Substitutions in a minibinder against a Paraburkholderia cupin

Target, a cupin type-2 domain-containing protein from Paraburkholderia: MRKPIHRKLEVTTDHWALISGRSPTDALSFPSERLQVIFNHTSTPWQDAVAHAHRESDEIYIVLEGKMVIAVDSELFHVAANEVLCVPSGTVHQLMRVEVPHRSLVLRSPSVSDKIEEAPSESVTIARSA

Starting minibinder, 91 residues: MEHLKRVVARVKEKSPPKFRERFSKVQRFLDELDERGLAETEAGKKLVDDLEQVFDILDDYPLFDPEIEEALDEFEEIAEMHGFEELLRAQ

Here is the predicted structure of the unmutated complex.
Amino acid sequence: MRKPIHRKLEVTTDHWALISGRSPTDALSFPSERLQVIFNHTSTPWQDAVAHAHRESDEIYIVLEGKMVIAVDSELFHVAANEVLCVPSGTVHQLMRVEVPHRSLVLRSPSVSDKIEEAPSESVTIARSA
Amino acid sequence: MEHLKRVVARVKEKSPPKFRERFSKVQRFLDELDERGLAETEAGKKLVDDLEQVFDILDDYPLFDPEIEEALDEFEEIAEMHGFEELLRAQ
């Protein structure tokens, strides 16, 4: 039987933590096949190498500090502190950059290996340049 | 399997050089698993699914030394868990 876990959202800068997911990393990671939650705390730039979609899972970006710039199809979203972006399953997206210092939670549901990579499209490339 | 190989290659390229040999071991393991047809067995399919979970996360998030170390340790644990320890040690 899974038990409640109560913890602070605190990691040293330039780390991330699996708060919940399919492969818990320690006793403070909540095992869940339903929700993957990762907390990021970084002082260095971060971006996705390729555009991708998730076949089954929805993905939610919650920014606590700094900003994320995320391409979704051909549109750029600037997600500032205290803002969220919800990306439906099957939707091509790419994290283009973050403004540091950065703290965020990234959620996916369900906790499955469902990433489908695409080469950057011409439309996504144009949106990134804007 | 092709997705997993591509992700491992990309993470290897992005990682500090001190992890290069450990990623090469992962690549040799995956190549041998594929060449022997073991990736198509029930155990091999579960192994690949678990490894995709590990390396997709590593590819999606910032690459810091402790997280890379943990992922590479998890690779070895997962390979052993699914019965591929001897294949792992041969690499």
């Amino acid at each position: 039987m899974r038990k409640p876990i109560h913890r602070k959202l605190e990691v040293t800068t330039d780390h991330w933590a699996l708060i919940s997911g399919r492969s818990p990393t320690d006793a403070l990671s909540f095992p869940s096949e339903r929700l993957q939650v990762i907390f990021n705390h970084t002082s260095t730039p971060w971006q996705d190498a390729v555009a991708h979609a998730h076949r089954e899972s929805d993905e939610i970006y919650i920014v606590l500090e700094g900003k994320m710039v995320i391409a979704v199809d051909s549109e750029l979203f600037h997600v500032a502190a205290n803002e969220v972006l919800c990306v439906p399953s099957g939707t091509v997206h790419q994290l283009m950059r973050v403004e540091v210092p950065h703290r965020s939670l990234v959620l996916r549901s369900p906790s499955v290996s469902d990433k489908i990579e695409e080469a950057p499209s011409e439309s996504v490339t144009i949106a990134r340049s804007a | 399997m092709e997705h997993l190989k591509r992700v491992v290659a990309r993470v290897k390229e992005k990682s500090p050089p001190k992890f290069r040999e450990r990623f090469s071991k992962v690549q040799r393991f995956l190549d041998e698993l594929d060449e022997r047809g073991l990736a198509e067995t029930e155990a091999g399919k579960k192994l690949v699914d678990d490894l995709e979970q590990v390396f997709d996360i590593l590819d999606d998030y910032p690459l810091f030394d402790p997280e890379i170390e943990e992922a590479l340790d998890e690779f070895e644990e997962i390979a052993e868990m699914h019965g591929f320890e001897e294949l792992l040690r041969a690499q």

The target's site combines strand residues, including H15, W16, Q36, I38 and N40, with loops carrying R22, W46, S113, K115 and E117. The binder faces it with helices 1, 3 and 4 and the loop after helix 3. All structures here are computed, so every effect on binding is a prediction rather than a measurement. Each mutant is built on the baseline, the best design so far, and compared with it.

Q: Binder D56, in helix 3, rests against target K115. What does D56Q do to the interaction?

A: It loosens the predicted interaction. Q56 only grazes target S113 and K115, and helix 1 loses contacts with target K115 and E117, despite gains elsewhere. The negative charge probably matters beside the lysine.

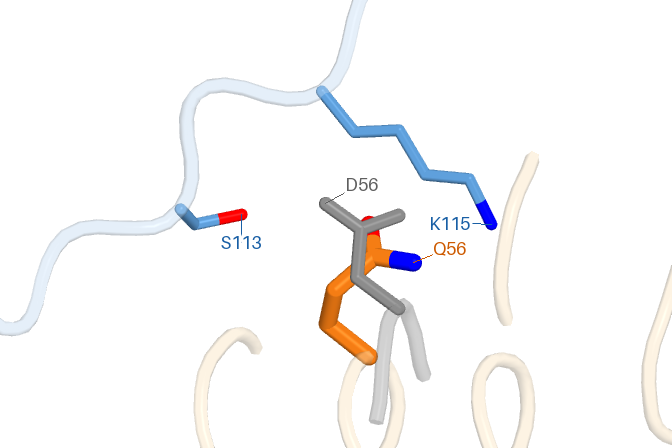
D56Q, old side chain gray and new orange, with target S113 and K115 in blue. Here and below, any dashes link polar atoms that lie close in one sampled model; only those that persist from model to model count as bonds in the text.

Q: Binder I57, in helix 3, lies against target W16, Q36 and I38. Does the I57L mutant bind less or more avidly than the baseline?

A: About equally avidly, by prediction, so I57 stays. Leucine keeps target W16 and I38 but drops Q36, suggesting that a similar hydrophobic shape serves.

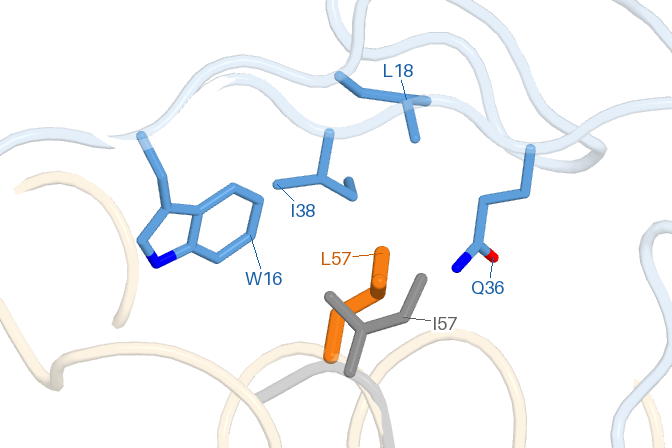
I57L among target W16, L18, Q36 and I38.

Q: Binder D49, in helix 3, makes a salt bridge and a backbone hydrogen bond with target R22. Does D49Q improve recognition?

A: No, predicted recognition worsens. Q49 only brushes target R22 and S113. A neutral amide cannot replace the charge pairing, which likely explains the loss.

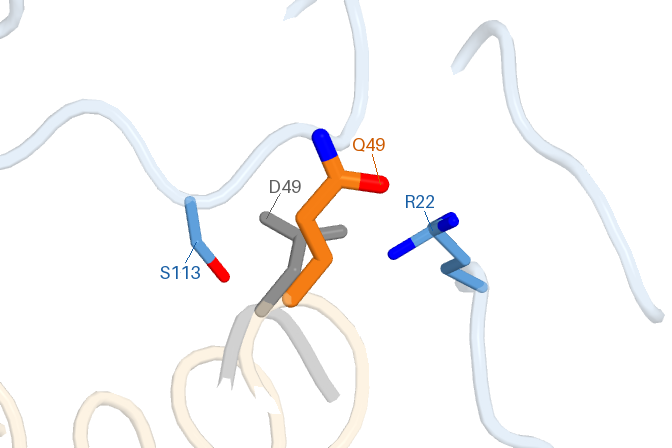
D49Q beside target R22 and S113.

Q: Binder E52, in helix 3, scarcely reaches target S113, and binder E74, in helix 4, skims target S23. Say what E52D+E74Q does to the interaction.

A: It tightens the modeled interaction, and the pair enters the baseline. D52 remains marginal, while Q74 hydrogen-bonds to the backbone of target S23 and binder E67 settles against target H15. The new bond may help, but neither substitution is tested alone.

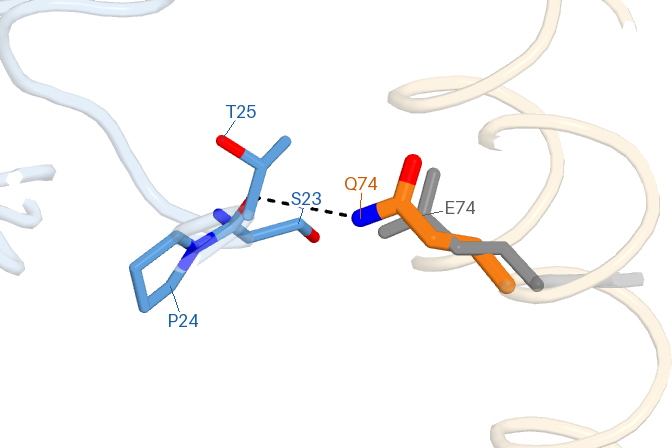
E74Q near target S23, P24 and T25.

Q: Binder D56 touches target K115. Binder D60, also in helix 3, forms a salt bridge with that lysine, lies near target D48 and bonds through its backbone to target W46. Does D56G+D60Q bind less or more avidly?

A: Less avidly, in the prediction. Both positions let go of target K115, and helix 1 loses contacts, although Q60 hydrogen-bonds to target H54 and R108. Lost charge or glycine's poor helix propensity could be responsible.

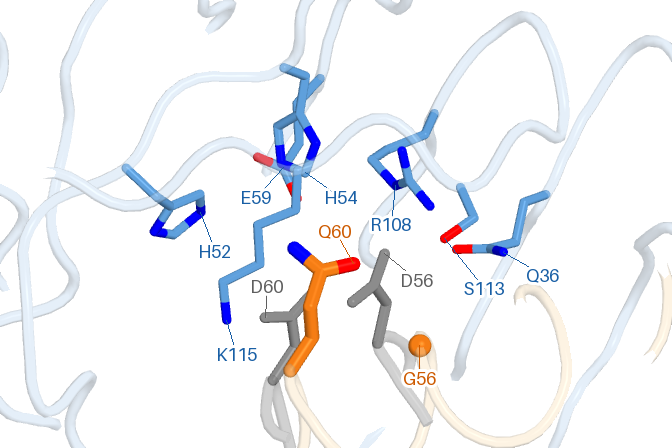
D56G+D60Q with target H54, R108, S113 and K115.

Q: Binder P62, in the loop, leans on target W46 and makes a backbone hydrogen bond to target W16. Does P62E confer improved recognition?

A: No, computed recognition worsens sharply. E62 keeps those contacts, though binder D60 loses its bond to target W46. The contacts hardly explain so large a drop; proline may hold the loop in shape.

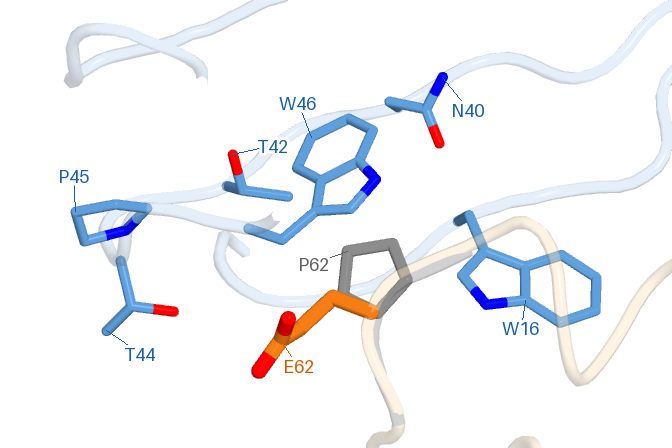
P62E beside target W16 and W46.

Q: Binder F64, in the loop, covers target D14, H15, W16 and T42. What does F64L do to the interaction?

A: It is predicted to loosen it. L64 retains only target D14 and H15, and binder D60 and Q74 lose hydrogen bonds. The broad ring seems to span this strand surface better than leucine.

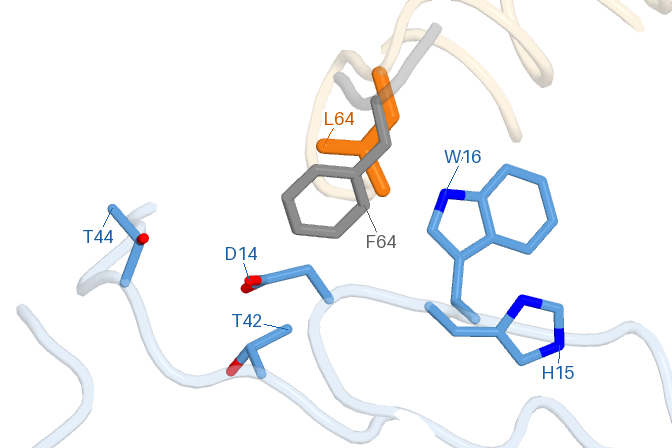
F64L against target D14, H15, W16 and T42.

Q: Binder D56 still sits against target K115. Would the D56R mutant bind less or more avidly?

A: Far less avidly, as modeled. R56 touches target K115, placing like charges together, and helix 1 loses contacts with target K115 and E117. Repulsion plausibly adds to the cost of removing the acid.

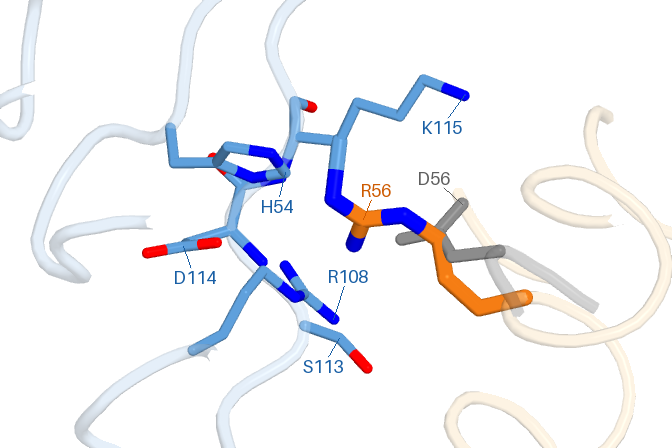
D56R near target R108, S113 and K115.

Q: Binder K14, in helix 1, grazes target A49, while binder Y61, in the loop, nestles among target W16, I38, N40, W46 and V106. Does K14R+Y61N improve recognition?

A: Yes, predicted recognition improves, and both substitutions carry forward. R14 rests on target A49. N61 keeps target W16 and I38 and hydrogen-bonds to target N40, although several other contacts disappear. A well-placed polar group may outweigh lost bulk, but the credit cannot be divided between the substitutions.

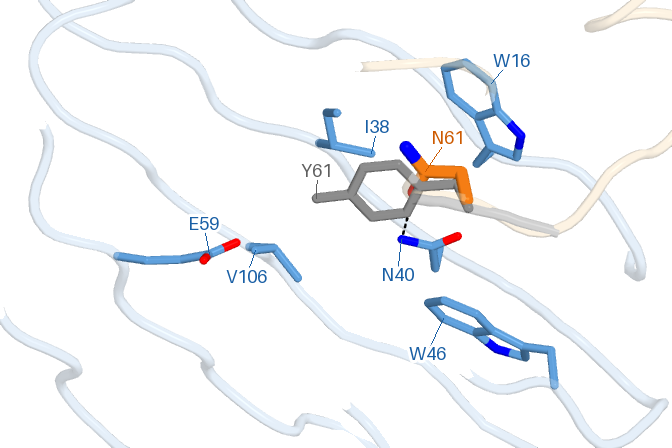
Y61N among target W16, I38, N40, W46 and V106.

Q: Binder I57 now touches target W16 and Q36. Say what I57L does to the interaction in this setting.

A: Nothing notable; the computed interaction holds, and I57 stays. Leucine shifts to target L18 and I38, apparently an even trade within a largely hydrophobic patch.

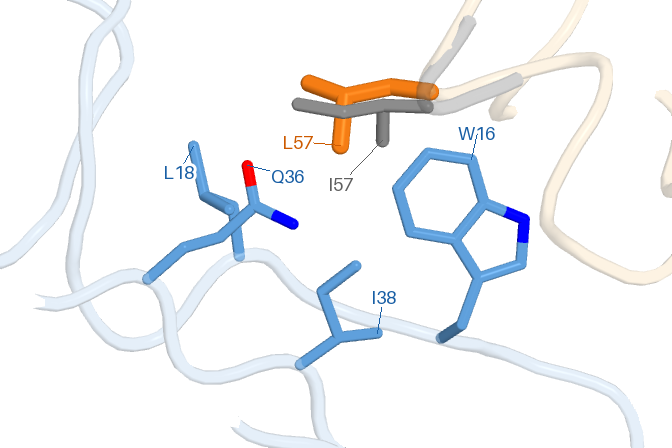
I57L with target W16, L18, Q36 and I38.

Q: Take binder I57 again, against target W16 and Q36. Does I57E bind less or more avidly?

A: Less avidly, by prediction. E57 hydrogen-bonds to target Q36 but leaves target W16. That bond probably fails to repay the cost of stripping water from a charge where isoleucine and leucine both fit.

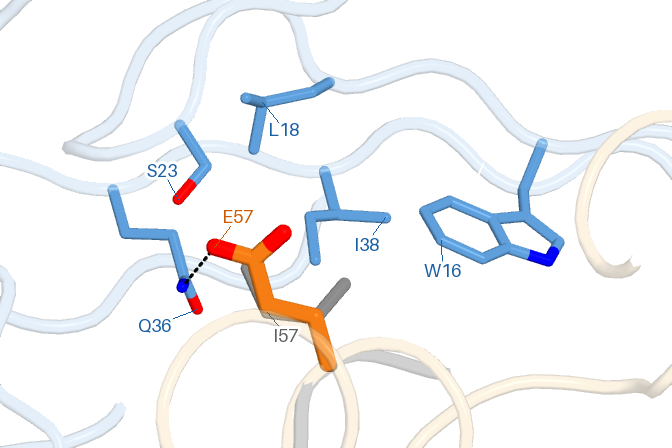
I57E near target W16, L18, Q36 and I38.

Q: Binder Q53, in helix 3, touches target R22 and hydrogen-bonds to target Q36 and S113. Binder F64 covers target D14, H15, W16 and T42. Does Q53R+F64K improve recognition?

A: No, modeled recognition is far worse. R53 loses the hydrogen bonds and puts positive charge beside target R22, while K64 keeps only target D14. Either change could account for the drop.

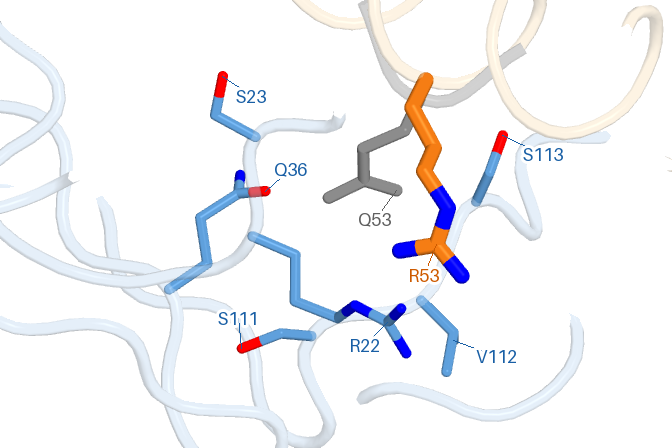
Q53R beside target R22, Q36 and S113.

Q: In helix 3, binder D50 forms a salt bridge with target R22, and binder D59 with target K115, close to target E117. What does D50N+D59H do to the interaction?

A: It greatly loosens the predicted interaction. N50 has no lasting contact, while H59 touches target K115 and hydrogen-bonds to target E117. The lost salt bridges are the likely cause, in unknown proportions.

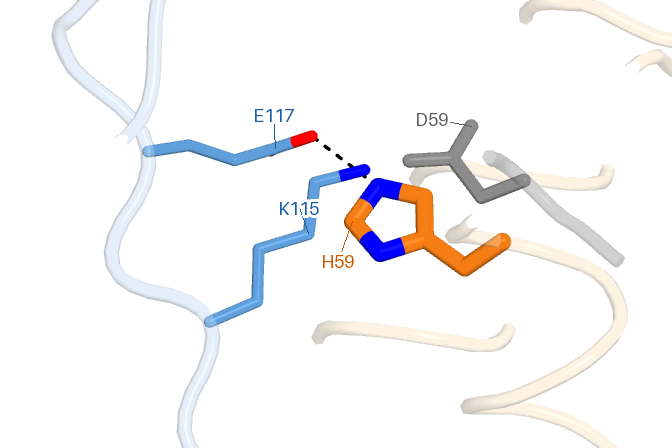
D59H with target K115 and E117.

Q: Binder D56 lies against target K115. Does the D56Y mutant bind less or more avidly?

A: Far less avidly, in the model. Y56 touches target H54, R108 and K115 and hydrogen-bonds to R108, but binder N61 loses its bond to target N40. The ring may displace its neighbors and, like every replacement tried here, it removes the acid.

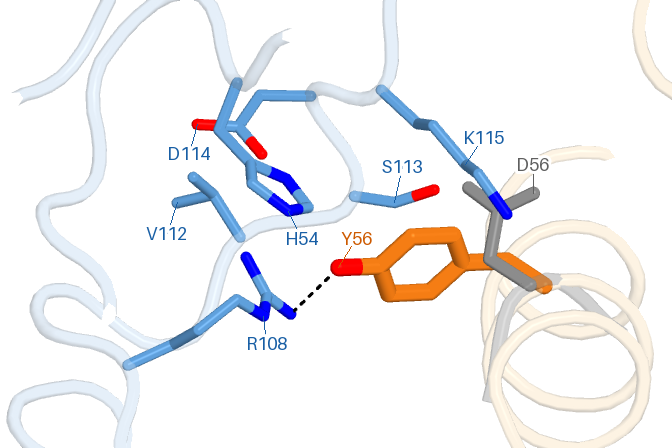
D56Y among target H54, R108 and K115.

Q: Binder D59 pairs with target K115 but also lies near the like charge of target E117. Does D59G improve recognition?

A: No, predicted recognition worsens. G59 makes no stable contact with the target. The salt bridge seems worth more than relief from repulsion, and glycine may also weaken the helix.

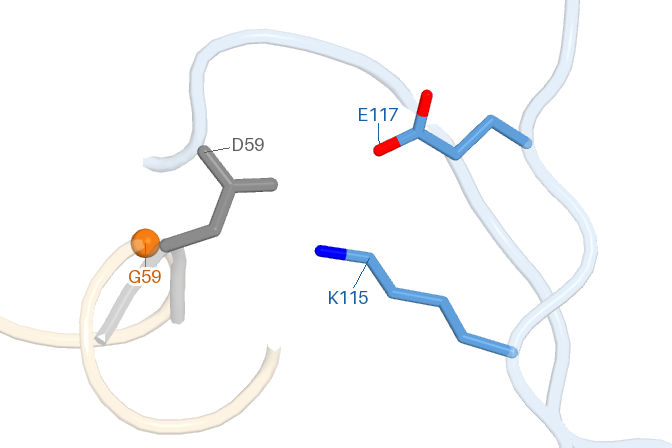
D59G beside target K115 and E117.

Q: Binder P66, in helix 4, rests on target H15. Say what P66E does to the interaction.

A: It tightens the computed interaction, and E66 joins the baseline. Glutamate stays against target H15 and adds a hydrogen bond to it, while binder P62 gains packing against target W16. The gain plausibly comes from giving histidine a polar partner.

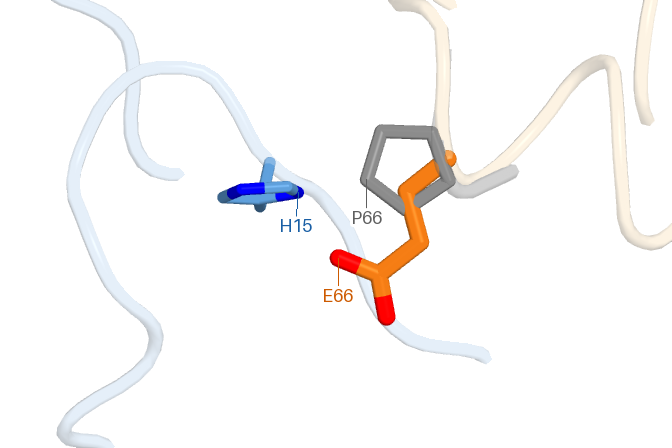
P66E next to target H15.

Q: Binder P62 now touches target W16 and W46, with a backbone bond to the former. Does P62W bind less or more avidly?

A: Far less avidly, by prediction. W62 spreads over target N40, T42, T44, W46 and V98, while binder D50 and Q53 leave target P24. As with glutamate, losing proline's rigidity may matter most, even with more surface in contact.

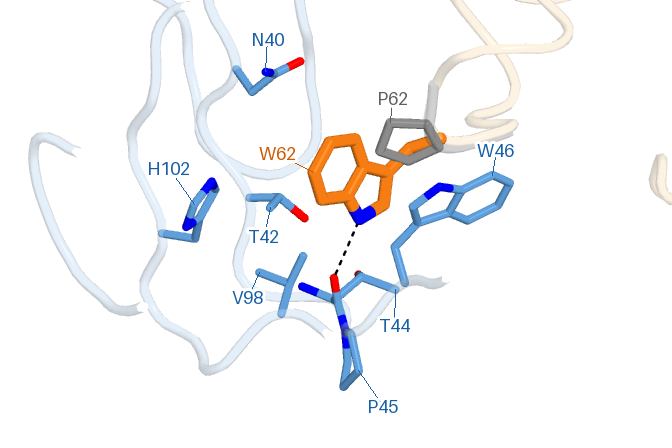
P62W among target N40, T42, T44, W46 and V98.

Q: Binder R6, in helix 1, now only skims target E117, and binder L58, in helix 3, brushes target W16. Does R6D+L58F improve recognition?

A: No, modeled recognition worsens greatly. F58 lies against target W16, but D6 brings negative charge near target E117, and binder R10 and R14 leave target A49. Repulsion or the larger ring may shift the binder; the effects are not separated.

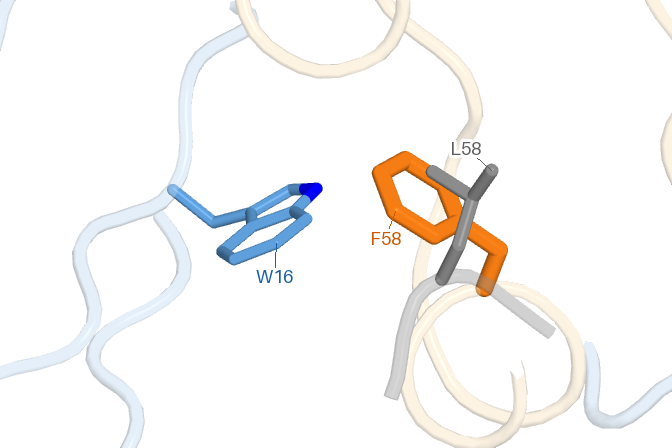
L58F beside target W16.

Q: In helix 4, binder E66 and E67 hydrogen-bond to target H15, and E67 also bonds to the backbone of target W16. What does E66Y+E67D do to the interaction?

A: It loosens the predicted interaction. Y66 hardly meets target H15. D67 still bonds to target H15 and W16, but no longer to the latter's backbone, and binder P62 and F64 lose packing against that tryptophan. Glutamate's shape and reach may suit both positions, though neither substitution is isolated.

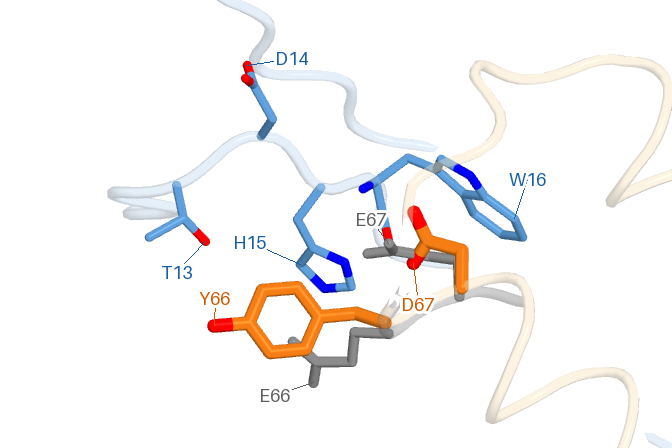
E66Y+E67D near target D14, H15 and W16.

The best design carries K14R+E52D+Y61N+P66E+E74Q and is predicted to bind far better than the start, with a confidently modeled interface.

Final minibinder: MEHLKRVVARVKERSPPKFRERFSKVQRFLDELDERGLAETEAGKKLVDDLDQVFDILDDNPLFDEEIEEALDQFEEIAEMHGFEELLRAQ

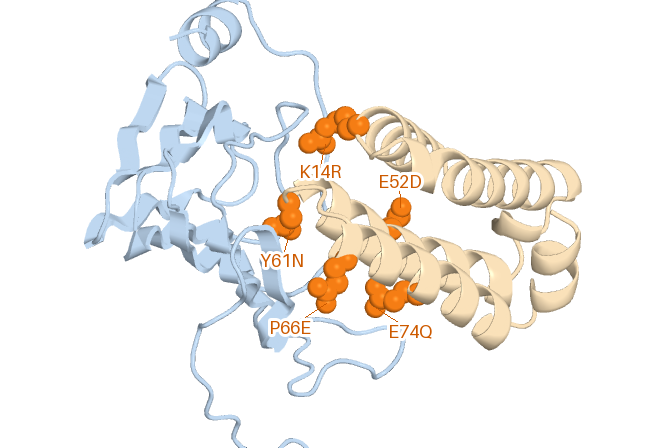
The final complex, target pale blue and binder pale orange, with side chains that differ from the start as orange spheres.

The predictions favor an acidic face on binder helix 3: D49 and D50 toward target R22, and D56, D59 and D60 around target K115. The evidence is most direct for binder D49, D56 and D59, each changed alone. Between these groups, binder Q53 supplies hydrogen bonds, and position 57 suits isoleucine or leucine.

Around target H15 and W16, the models favor binder P62, an aromatic F64, and glutamates at 66 and 67, with 67 tested only in combination. Binder R14 with N61, and D52 with Q74, are supported as pairs.

The predictions argue against removing the acids that face target R22 and K115, placing positive charges beside those residues, putting an acid at binder position 57, or replacing the loop proline. They also disfavor large aromatics at binder positions 56 and 62, where extra contacts come with much weaker predicted binding.